The target is a NadR/Ttd14 AAA domain-containing protein from Alphaproteobacteria.

Target sequence: MARLPGRKFFHFDEKDFDRPGMGRGGRCNGVDMSEKFVVISGCSGGGKSTLLAGLAARGFATVEEPGRRIVAQELAGEGRALPWVDMAAFARRAMAVALEDRARAENYEGRVFFDRGLIDAAIALEAAGGGELDRSLLAAHRYHRTVFLTPPWPEIYVTDPERQHGFEEAVAEYERLERAYPALGYEVVVLPKIGVSERVDFVRERLGIASNV

Starting binder sequence: MSEELEALIEEYERLRRKYIGLVDQAIDHPSPKAAAEIEAVIEELREVRREMRKAIRELEAAQ

Backbone model:
């Protein structure tokens, strides 16, 4: 049997396993920017928007969730990626927007609080039948190790006249998040059912942020 | 500004807030019912806007 010419090695088969972006994070500048990106997620109707507004009022940078932006864009166009038309398409758009938002937030000073993020969108995509979680993508675009979840909060959910439906679905969403975040290596901290000022203080304390804002 | 136009502006703002709430809910819990509610409020917003334009034209014509 004749030997093949040359000892060419293939460097091609490792590109999907070996993340080039991770290799770029050289030891000389080994600052991990992910610790500045804090996700606030959880149950719909659990006070998340109010908490994000409270953080913003105290001078912290916040990033709005992708969903309203996508809905507005789709209503102005063909509407193919509206969540009630094609939830998987909506979730793919939400992942793209979340990646852009995270990349933009690299330029912000200090901690940045995200109203949901890439992981929330990826979980929504999986739940919509869009295949398994893209763990390589999620590992390449981490957030702070601690994620804060608003729990199901019936007392404020049922008194909102605009939110009289879907509490069971909100609980199911929350339960998916509560399982998925730890499975991806995050520590879930469930927010207490207290006022917004106290919730802000709770978040700051858990992150070790001084209260002099 | 006429009292009629003021009332229309207030109704427009009310419907805008309703629209935002329905969108937020539909993102979390999409359904044909949620879509129908959003479509209905969009039609209400269009109608109020038409009435606002009519009221403005009537004010200008009375000058």
């Amino acid at each position: 049997m004749a030997r093949l010419p040359g000892r060419k090695f293939f460097h091609f088969d490792e590109k999907d396993f070996d993340r080039p972006g991770m290799g770029r994070g050289g030891r000389c500048n080994g600052v991990d920017m992910s610790e500045k990106f804090v996700v606030i997620s959880g149950c719909s109707g659990g006070g998340k928007s109010t908490l994000l507004a409270g953080l913003a009022a105290r001078g912290f940078a916040t990033v709005e969730e992708p969903g309203r932006r996508i809905v507005a864009q789709e209503l102005a166009g063909e509407g193919r990626a509206l969540p009630w038309v094609d939830m998987a398409a909506f979730a793919r758009r939400a992942m793209a927007v979340a990646l852009e938002d995270r990349a933009r937030a690299e330029n912000y000073e200090g901690r940045v609080f995200f109203d949901r993020g890439l992981i929330d969108a990826a979980i929504a995509l999986e739940a919509a039948g869009g295949g398994e979680l893209d763990r390589s993508l999620l590992a390449a675009h981490r957030y702070h190790r601690t994620v804060f979840l608003t729990p199901p909060w019936p007392e404020i959910y049922v008194t909102d006249p605009e939110r009289q439906h879907g509490f069971e679905e909100a609980v199911a969403e929350y339960e998916r998040l509560e399982r998925a975040y730890p499975a991806l290596g995050y520590e879930v901290v469930v927010l207490p059912k207290i006022g917004v000022s106290e919730r802000v203080d709770f978040v700051r304390e858990r992150l070790g942020i001084a209260s002099n804002v | 500004m006429s009292e009629e136009l003021e009332a229309l502006i207030e109704e427009y703002e009310r419907l805008r807030r309703k629209y935002i709430g329905l969108v937020d809910q539909a993102i979390d819990h999409p359904s044909p019912k949620a879509a129908a509610e959003i479509e209905a409020v969009i039609e209400e917003l269009r109608e109020v806007r038409r009435e606002m334009r009519k009221a403005i034209r009537e004010l200008e014509a009375a000058q």

All structures and outcomes described here were computed, and none was measured by experiment.

The first step changed the binder's isoleucine 20 to tryptophan and isoleucine 27 to leucine, both in helix 1. Ile20 had rested on target Arg68, and Ile27 on target Gly67, Val71 and Phe90. Predicted binding was impaired relative to the parent, the best design so far. The variant could not be placed reliably, so its contacts were unknown; either the bulky indole or leucine's different branching may have spoiled the fit.

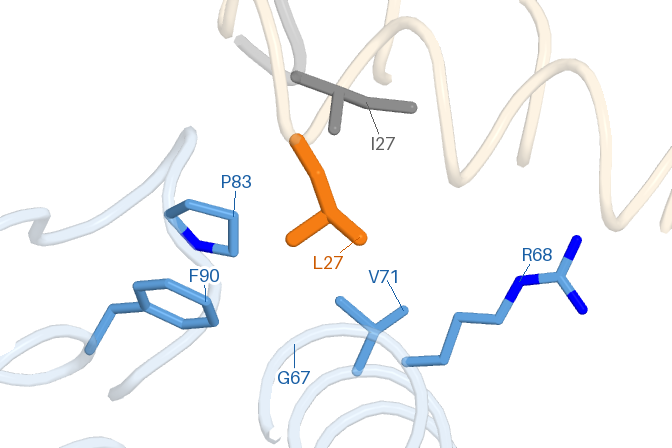
Isoleucine 27 to leucine near target Gly67, Val71 and Phe90, with the old side chain gray, the new one orange and target residues blue. In every panel, a dashed line is a polar contact in that particular model; a bond that most other predictions lack is treated as absent in the text.

The second step changed tyrosine 19 to leucine and aspartate 24 to tyrosine. Tyr19 had grazed target Val71 and Leu75, while Asp24 formed a salt bridge with target Arg68 near the like-charged Glu65. Modeling suggested much looser binding than the parent's. No dependable pose emerged, but a neutral tyrosine could not have kept the salt bridge, a plausible cost.

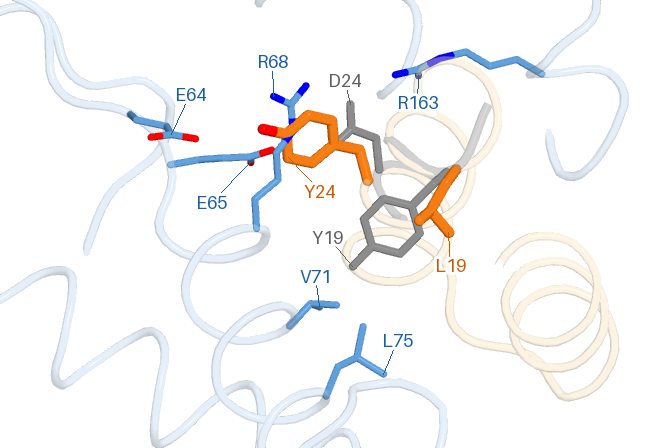
Aspartate 24 to tyrosine and tyrosine 19 to leucine, overlaid on the parent's pose, near target Glu65, Arg68, Val71 and Leu75.

Step three combined lysine 18 to arginine, glutamine 25 to histidine, aspartate 28 to glutamine and isoleucine 38 to tyrosine. Lys18 had no lasting contact, and Gln25 only brushed target Glu162 and Arg163. Asp28 hydrogen-bonded to target Ser44, and Ile38, in helix 2, lay against target Trp84. Grafting these onto the parent greatly loosened its predicted grip. With four changes and no trustworthy pose, the cause remained open.

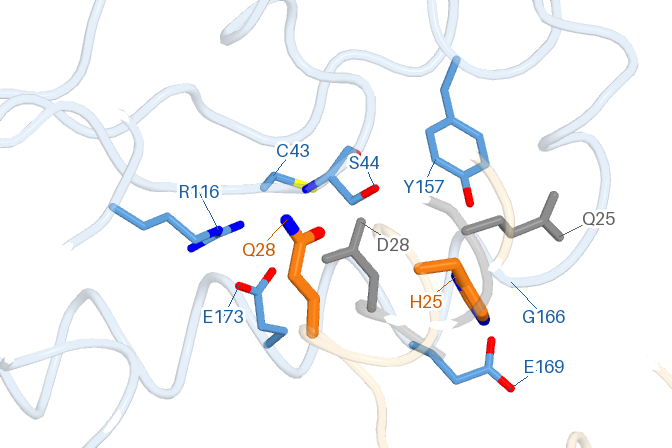
Aspartate 28 to glutamine and glutamine 25 to histidine, with target Ser44, Arg116, Glu169 and Glu173.

Step four changed aspartate 24 to glutamate and isoleucine 27 to valine, altering the partners of target Arg68 and of the patch around target Val71. Predicted affinity was greatly reduced, and the binder's position became uncertain. Each change preserved chemical character while adding or removing one carbon, so exact reach probably mattered at one or both sites.

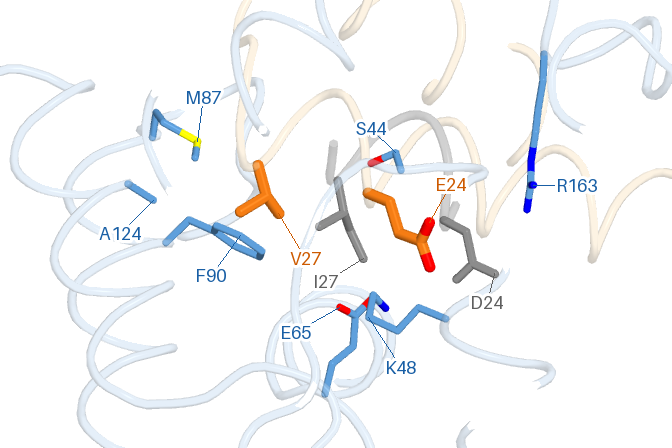
Isoleucine 27 to valine and aspartate 24 to glutamate, with target Glu65, Met87 and Phe90.

Step five changed alanine 26 to proline and histidine 29 to phenylalanine. Ala26 had touched target Trp84. His29, in the loop between the binder's helices, lay against target Gly166 and Glu169 and hydrogen-bonded to the Gly166 backbone. The variant was predicted to be a far weaker binder than the parent, and lacked a reliable pose. Proline may have distorted the end of helix 1, and a phenyl ring cannot replace histidine's hydrogen bonding.

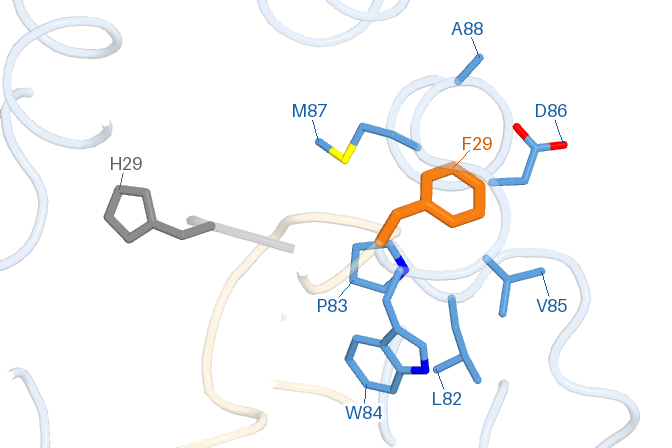
Histidine 29 to phenylalanine, overlaid on the parent's pose, with target Pro83, Trp84 and Met87.

Step six changed glutamine 25 to glutamate and isoleucine 38 to valine. Gln25 had only skimmed target Glu162 and Arg163, while Ile38 leaned on target Trp84. Predicted binding improved, and this variant became the parent. In a shifted pose, Glu25 lay along target Arg163, Gln164 and His165, hydrogen-bonding to the backbone of the latter two and to the His165 side chain. Val38 retained the Trp84 contact, while binder Leu22 reached target Glu162 and binder His29 engaged target His165. A carboxylate accepts hydrogen bonds well and plausibly suited this loop, although valine's share could not be separated.

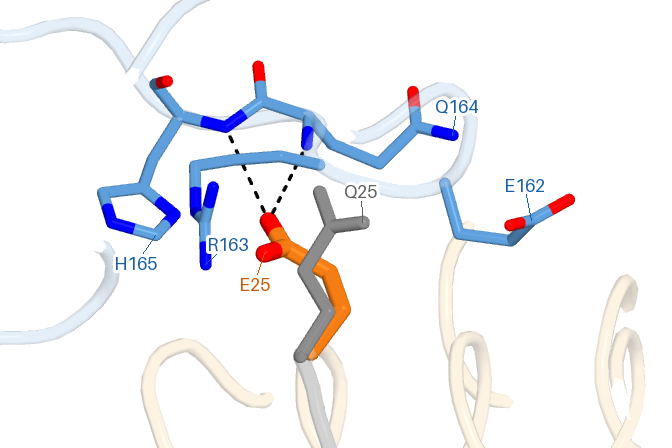
Glutamine 25 to glutamate beside target Glu162, Arg163, Gln164 and His165.

Step seven combined glutamate 25 to methionine, alanine 26 to phenylalanine, glutamate 37 to alanine and arginine 50 to phenylalanine. Glu25 had held the target's His165 loop, Ala26 touched target Trp84, and Glu37 hydrogen-bonded to target Gln164; Arg50 had no regular partner. The model suggested much looser binding and offered no credible pose. Removing two polar links to one loop, or crowding Trp84 with a ring, could have been responsible.

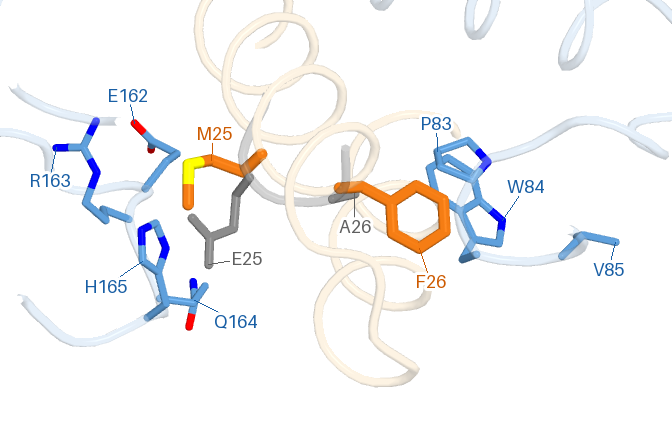
Glutamate 25 to methionine and alanine 26 to phenylalanine, overlaid on the parent's pose, near target Trp84 and Glu162 to His165.

Step eight changed glutamate 25 to tyrosine and arginine 49 to phenylalanine. Of the two, only Glu25 had engaged the target, along Arg163 to His165. The pair loosened the parent's predicted grip. Tyr25 merely grazed target Glu169, Phe49 found no partner, and the shifted binder lost the Leu22 contact with target Glu162 and the hydrogen bonds of His29 and Glu37 to that loop. The ring seemed a poor substitute for a slender polar side chain.

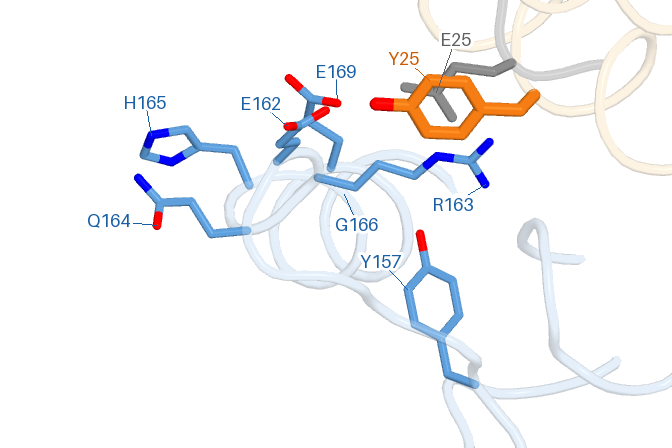
Glutamate 25 to tyrosine, with target Arg163, Gln164, His165 and Glu169.

Step nine changed isoleucine 27 to alanine and methionine 52 to isoleucine. Ile27 had covered target Gly67, Val71 and Phe90, whereas Met52 made no consistent contact. Computed affinity fell sharply, and no pose could be trusted. Alanine probably left the hydrophobic patch underfilled, though an effect of Ile52 on the binder's fold was not excluded.

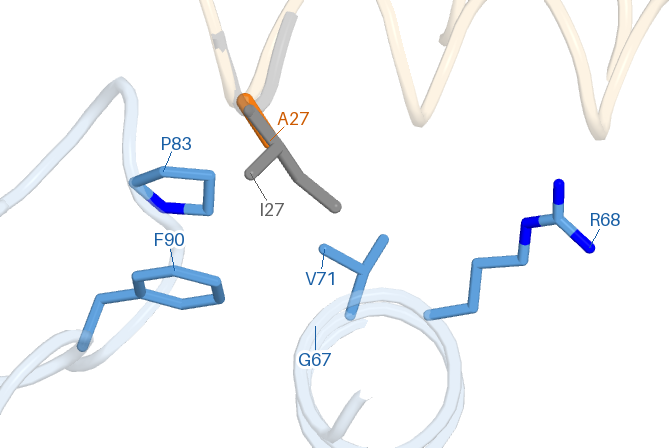
Isoleucine 27 to alanine, overlaid on the parent's pose, near target Gly67, Val71 and Phe90.

Step ten changed valine 23 to leucine and arginine 50 to isoleucine. Val23 had sat on target Val71, and Arg50 had no steady partner. Against the parent, this was predicted to be the weaker binder. Leu23 and Ile27 both gained contact with target Arg68, and Ile50 remained unengaged, but binder Val38 and Ile42 lost target Trp84 and Leu75, respectively. Extra bulk on helix 1 may have propped helix 2 away from the surface.

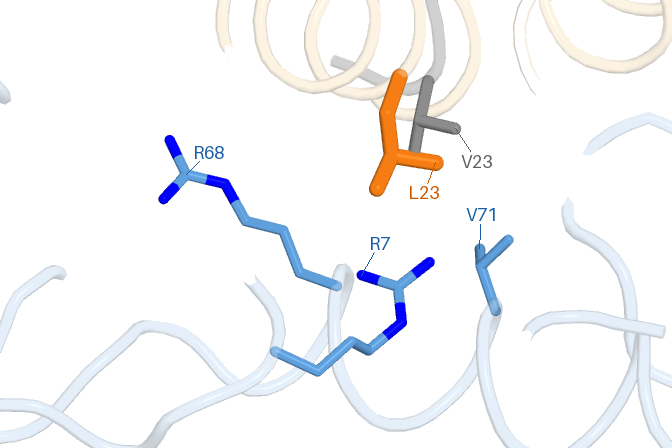
Valine 23 to leucine beside target Arg68 and Val71.

Step eleven combined isoleucine 27 to asparagine, serine 31 to isoleucine, lysine 33 to asparagine and arginine 49 to leucine. Ile27 had occupied the patch around target Val71, Ser31 brushed target Trp84, Lys33 hydrogen-bonded to target Gln164, and Arg49 made no lasting contact. Predicted binding was severely impaired, with no reliable placement. A polar amide on a greasy patch was one likely liability among several.

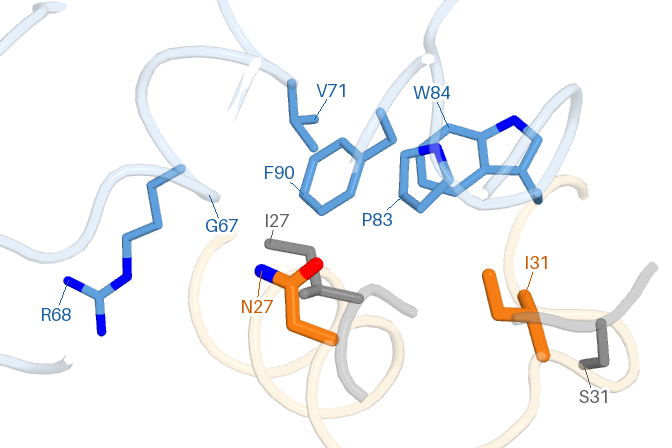
Isoleucine 27 to asparagine and serine 31 to isoleucine, overlaid on the parent's pose, near target Val71, Trp84 and Phe90.

Step twelve changed tyrosine 19 to phenylalanine and isoleucine 42 to tryptophan. Both old residues had rested on target Leu75, one from each helix. The modeled complex suggested tighter binding, and the pair was carried forward. The pose adjusted, with Phe19 touching target Phe12 as well as Leu75, and Trp42 spreading across target Ala72, Leu75 and Ala76. The small alanines presumably left room for a broad indole, while losing the hydroxyl at 19 may have suited the nonpolar surroundings.

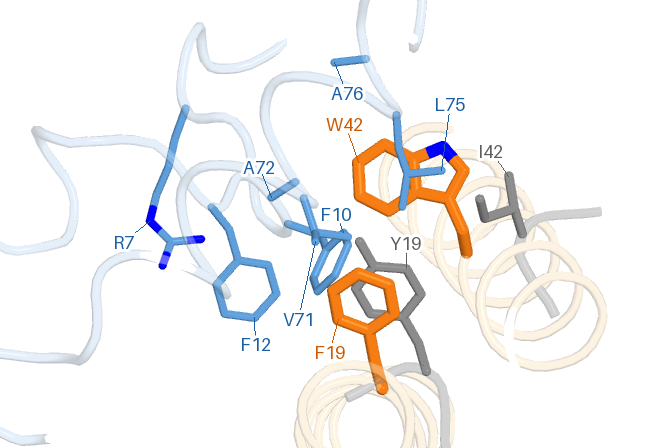
Isoleucine 42 to tryptophan and tyrosine 19 to phenylalanine, near target Phe12, Ala72, Leu75 and Ala76.

Step thirteen changed aspartate 28 to glutamine and glutamate 39 to phenylalanine. Asp28 now had a salt bridge with target Arg116 besides its hydrogen bond to Ser44, though it lay near the target's acidic Glu173. Glu39 hydrogen-bonded to target Trp84. These changes loosened the predicted grip. Gln28 kept the Ser44 bond and Phe39 reached target Leu75, but the salt bridge and the Trp84 bond disappeared, as did the bonds from binder Glu25 to target His165. The polar losses apparently outweighed the added packing and the relief from repulsion.

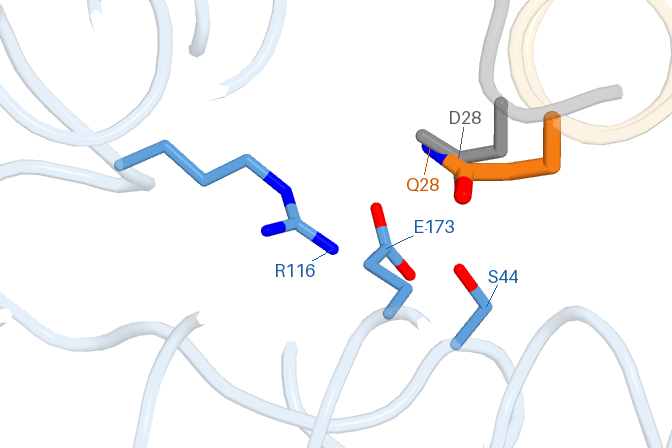
Aspartate 28 to glutamine among target Ser44, Arg116 and Glu173.

Step fourteen combined histidine 29 to tyrosine, valine 38 to phenylalanine, arginine 49 to glutamate and isoleucine 56 to valine. His29 had touched target His165 and Glu169, Val38 target Trp84, and Arg49 target Phe10; Ile56 had no regular partner. Predicted affinity was greatly reduced. Tyr29 added target Ser44 and Ala170, and Phe38 added target Pro83, while Glu49 and Val56 scarcely met the target. The pose moved, however: binder Phe19 left target Leu75 for Val71 and Trp84, and binder Glu25 lost its bond to the target's His165 backbone. The larger rings may have gained contacts by displacing better ones.

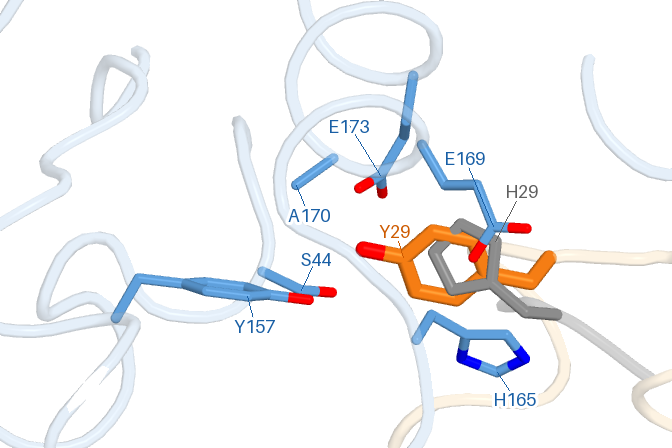
Histidine 29 to tyrosine, with target Ser44, His165, Glu169 and Ala170.

Step fifteen combined isoleucine 20 to aspartate, leucine 22 to tyrosine, aspartate 24 to tryptophan and arginine 53 to methionine. Ile20 had packed against target Arg68 and Asp24 paired with its charge; Leu22 touched target Glu162, and Arg53 was unengaged. The variant was predicted to bind far more weakly than the parent. In an altered pose, Asp20 took over the Arg68 salt bridge but sat near target Glu65. Tyr22 stayed on Glu162, Trp24 met target Ser44, and Met53 found no partner. As in step two, an aromatic residue at 24 accompanied a large decline, making it a reasonable suspect.

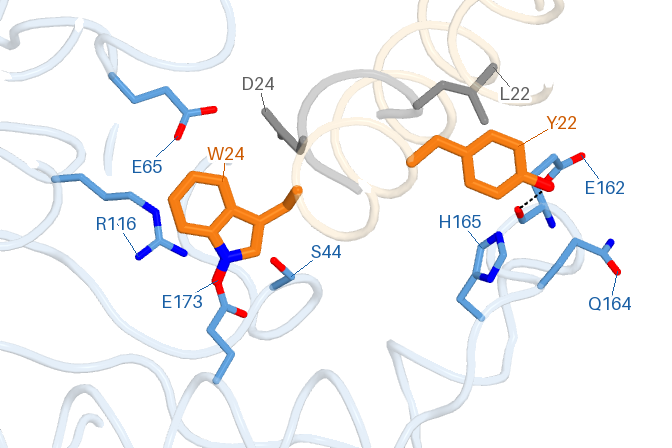
Aspartate 24 to tryptophan and leucine 22 to tyrosine, with target Ser44, Glu65 and Glu162.

Step sixteen changed glutamate 25 to glutamine and arginine 49 to lysine. Glu25 had a salt bridge with target Arg163 and hydrogen bonds to His165, and Arg49 lay on target Phe10. Predicted binding was essentially unchanged, and the parent was kept. Gln25 made only a hydrogen bond to Arg163, Lys49 had no steady contact, and several neighboring contacts lapsed, while binder Lys33 gained a salt bridge with target Glu162. That may have compensated; in any case, a charge at 25 appeared dispensable in this background.

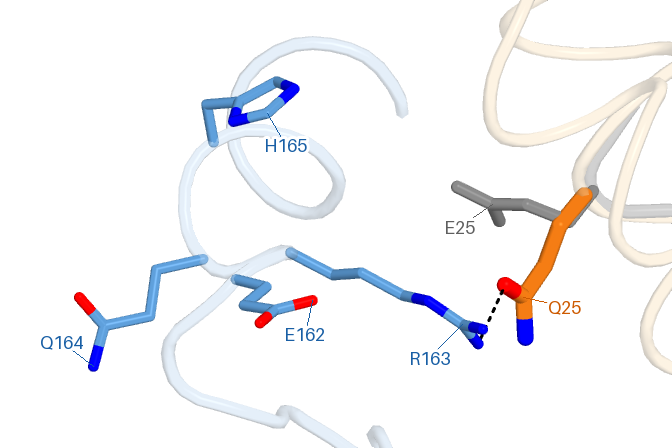
Glutamate 25 to glutamine beside target Glu162, Arg163, Gln164 and His165.

Step seventeen changed glutamate 39 to asparagine and tryptophan 42 to tyrosine. Glu39 had hydrogen-bonded to target Trp84, and Trp42 spanned target Ala72, Leu75 and Ala76. The model suggested looser binding. Asn39 only brushed Leu75, and Tyr42 kept Leu75 but neither alanine. Both replacements were probably too small to preserve the parent's contacts.

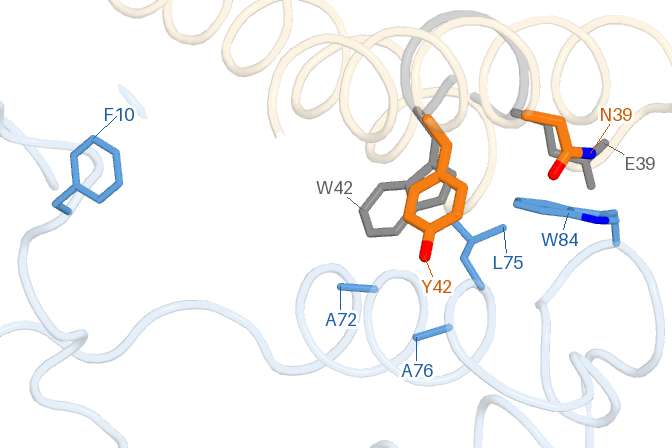
Tryptophan 42 to tyrosine and glutamate 39 to asparagine, near target Ala72, Leu75, Ala76 and Trp84.

Step eighteen combined isoleucine 9 to glutamate, isoleucine 20 to aspartate, alanine 35 to glycine and arginine 49 to lysine. Ile9 had no lasting contact, while the other three touched target Arg68, Trp84 and Phe10, respectively. Grafting these onto the parent improved its predicted grip, and all four were kept. The pose shifted, and Asp20 both packed against Arg68 and formed a salt bridge with it. Gly35 only grazed Trp84, Glu9 and Lys49 were unengaged, and binder Leu22 left target Glu162. Unlike in step fifteen, Asp24 remained, so two carboxylates shared the arginine, a plausible source of the gain that no variant isolated.

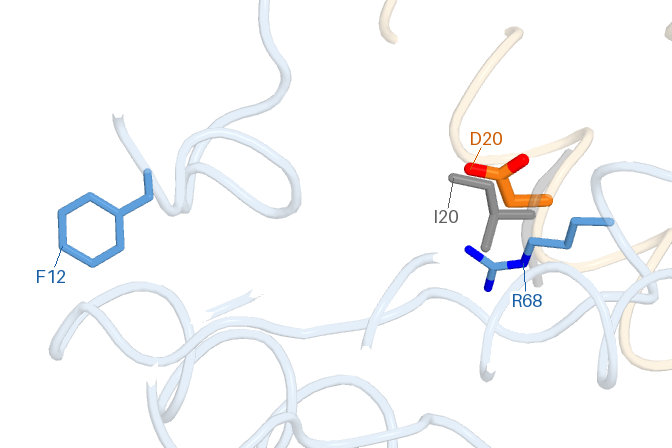
Isoleucine 20 to aspartate, with target Phe12 and Arg68.

This design, carrying the changes from steps six, twelve and eighteen, was the best overall. It had a confidently modeled interface and was predicted to bind far better than the starting design.

Final binder sequence: MSEELEALEEEYERLRRKFDGLVDEAIDHPSPKAGAEVEAVWEELREVKREMRKAIRELEAAQ

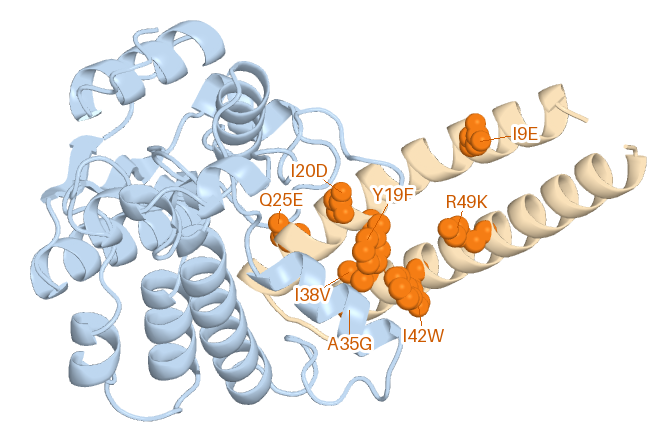
The final complex, with the target pale blue, the binder pale orange and side chains that differ from the start as orange spheres.

The predictions favored a closely fitted hydrophobic center: binder Val23 on target Val71, Ile27 on target Gly67, Val71 and Phe90, and the compact Ala26, Pro30 and Val38 around target Trp84. Aromatic bulk was favored beside target Leu75, where binder Phe19 and Trp42 sat. Around this center they favored acidic binder residues: Asp20 and Asp24 for target Arg68, Asp28 for target Ser44, and Glu39 for target Trp84. The target's Arg163 to His165 loop suited glutamate or glutamine at binder position 25, with His29 alongside.

The predictions disfavored variants that replaced Ile27 or Asp24, even conservatively, enlarged Val23, removed Glu39, or put large rings at 25, 26, 29 or 38. Since changes always came in groups, these preferences remained inferences, but added contacts repeatedly failed to help when established ones were lost.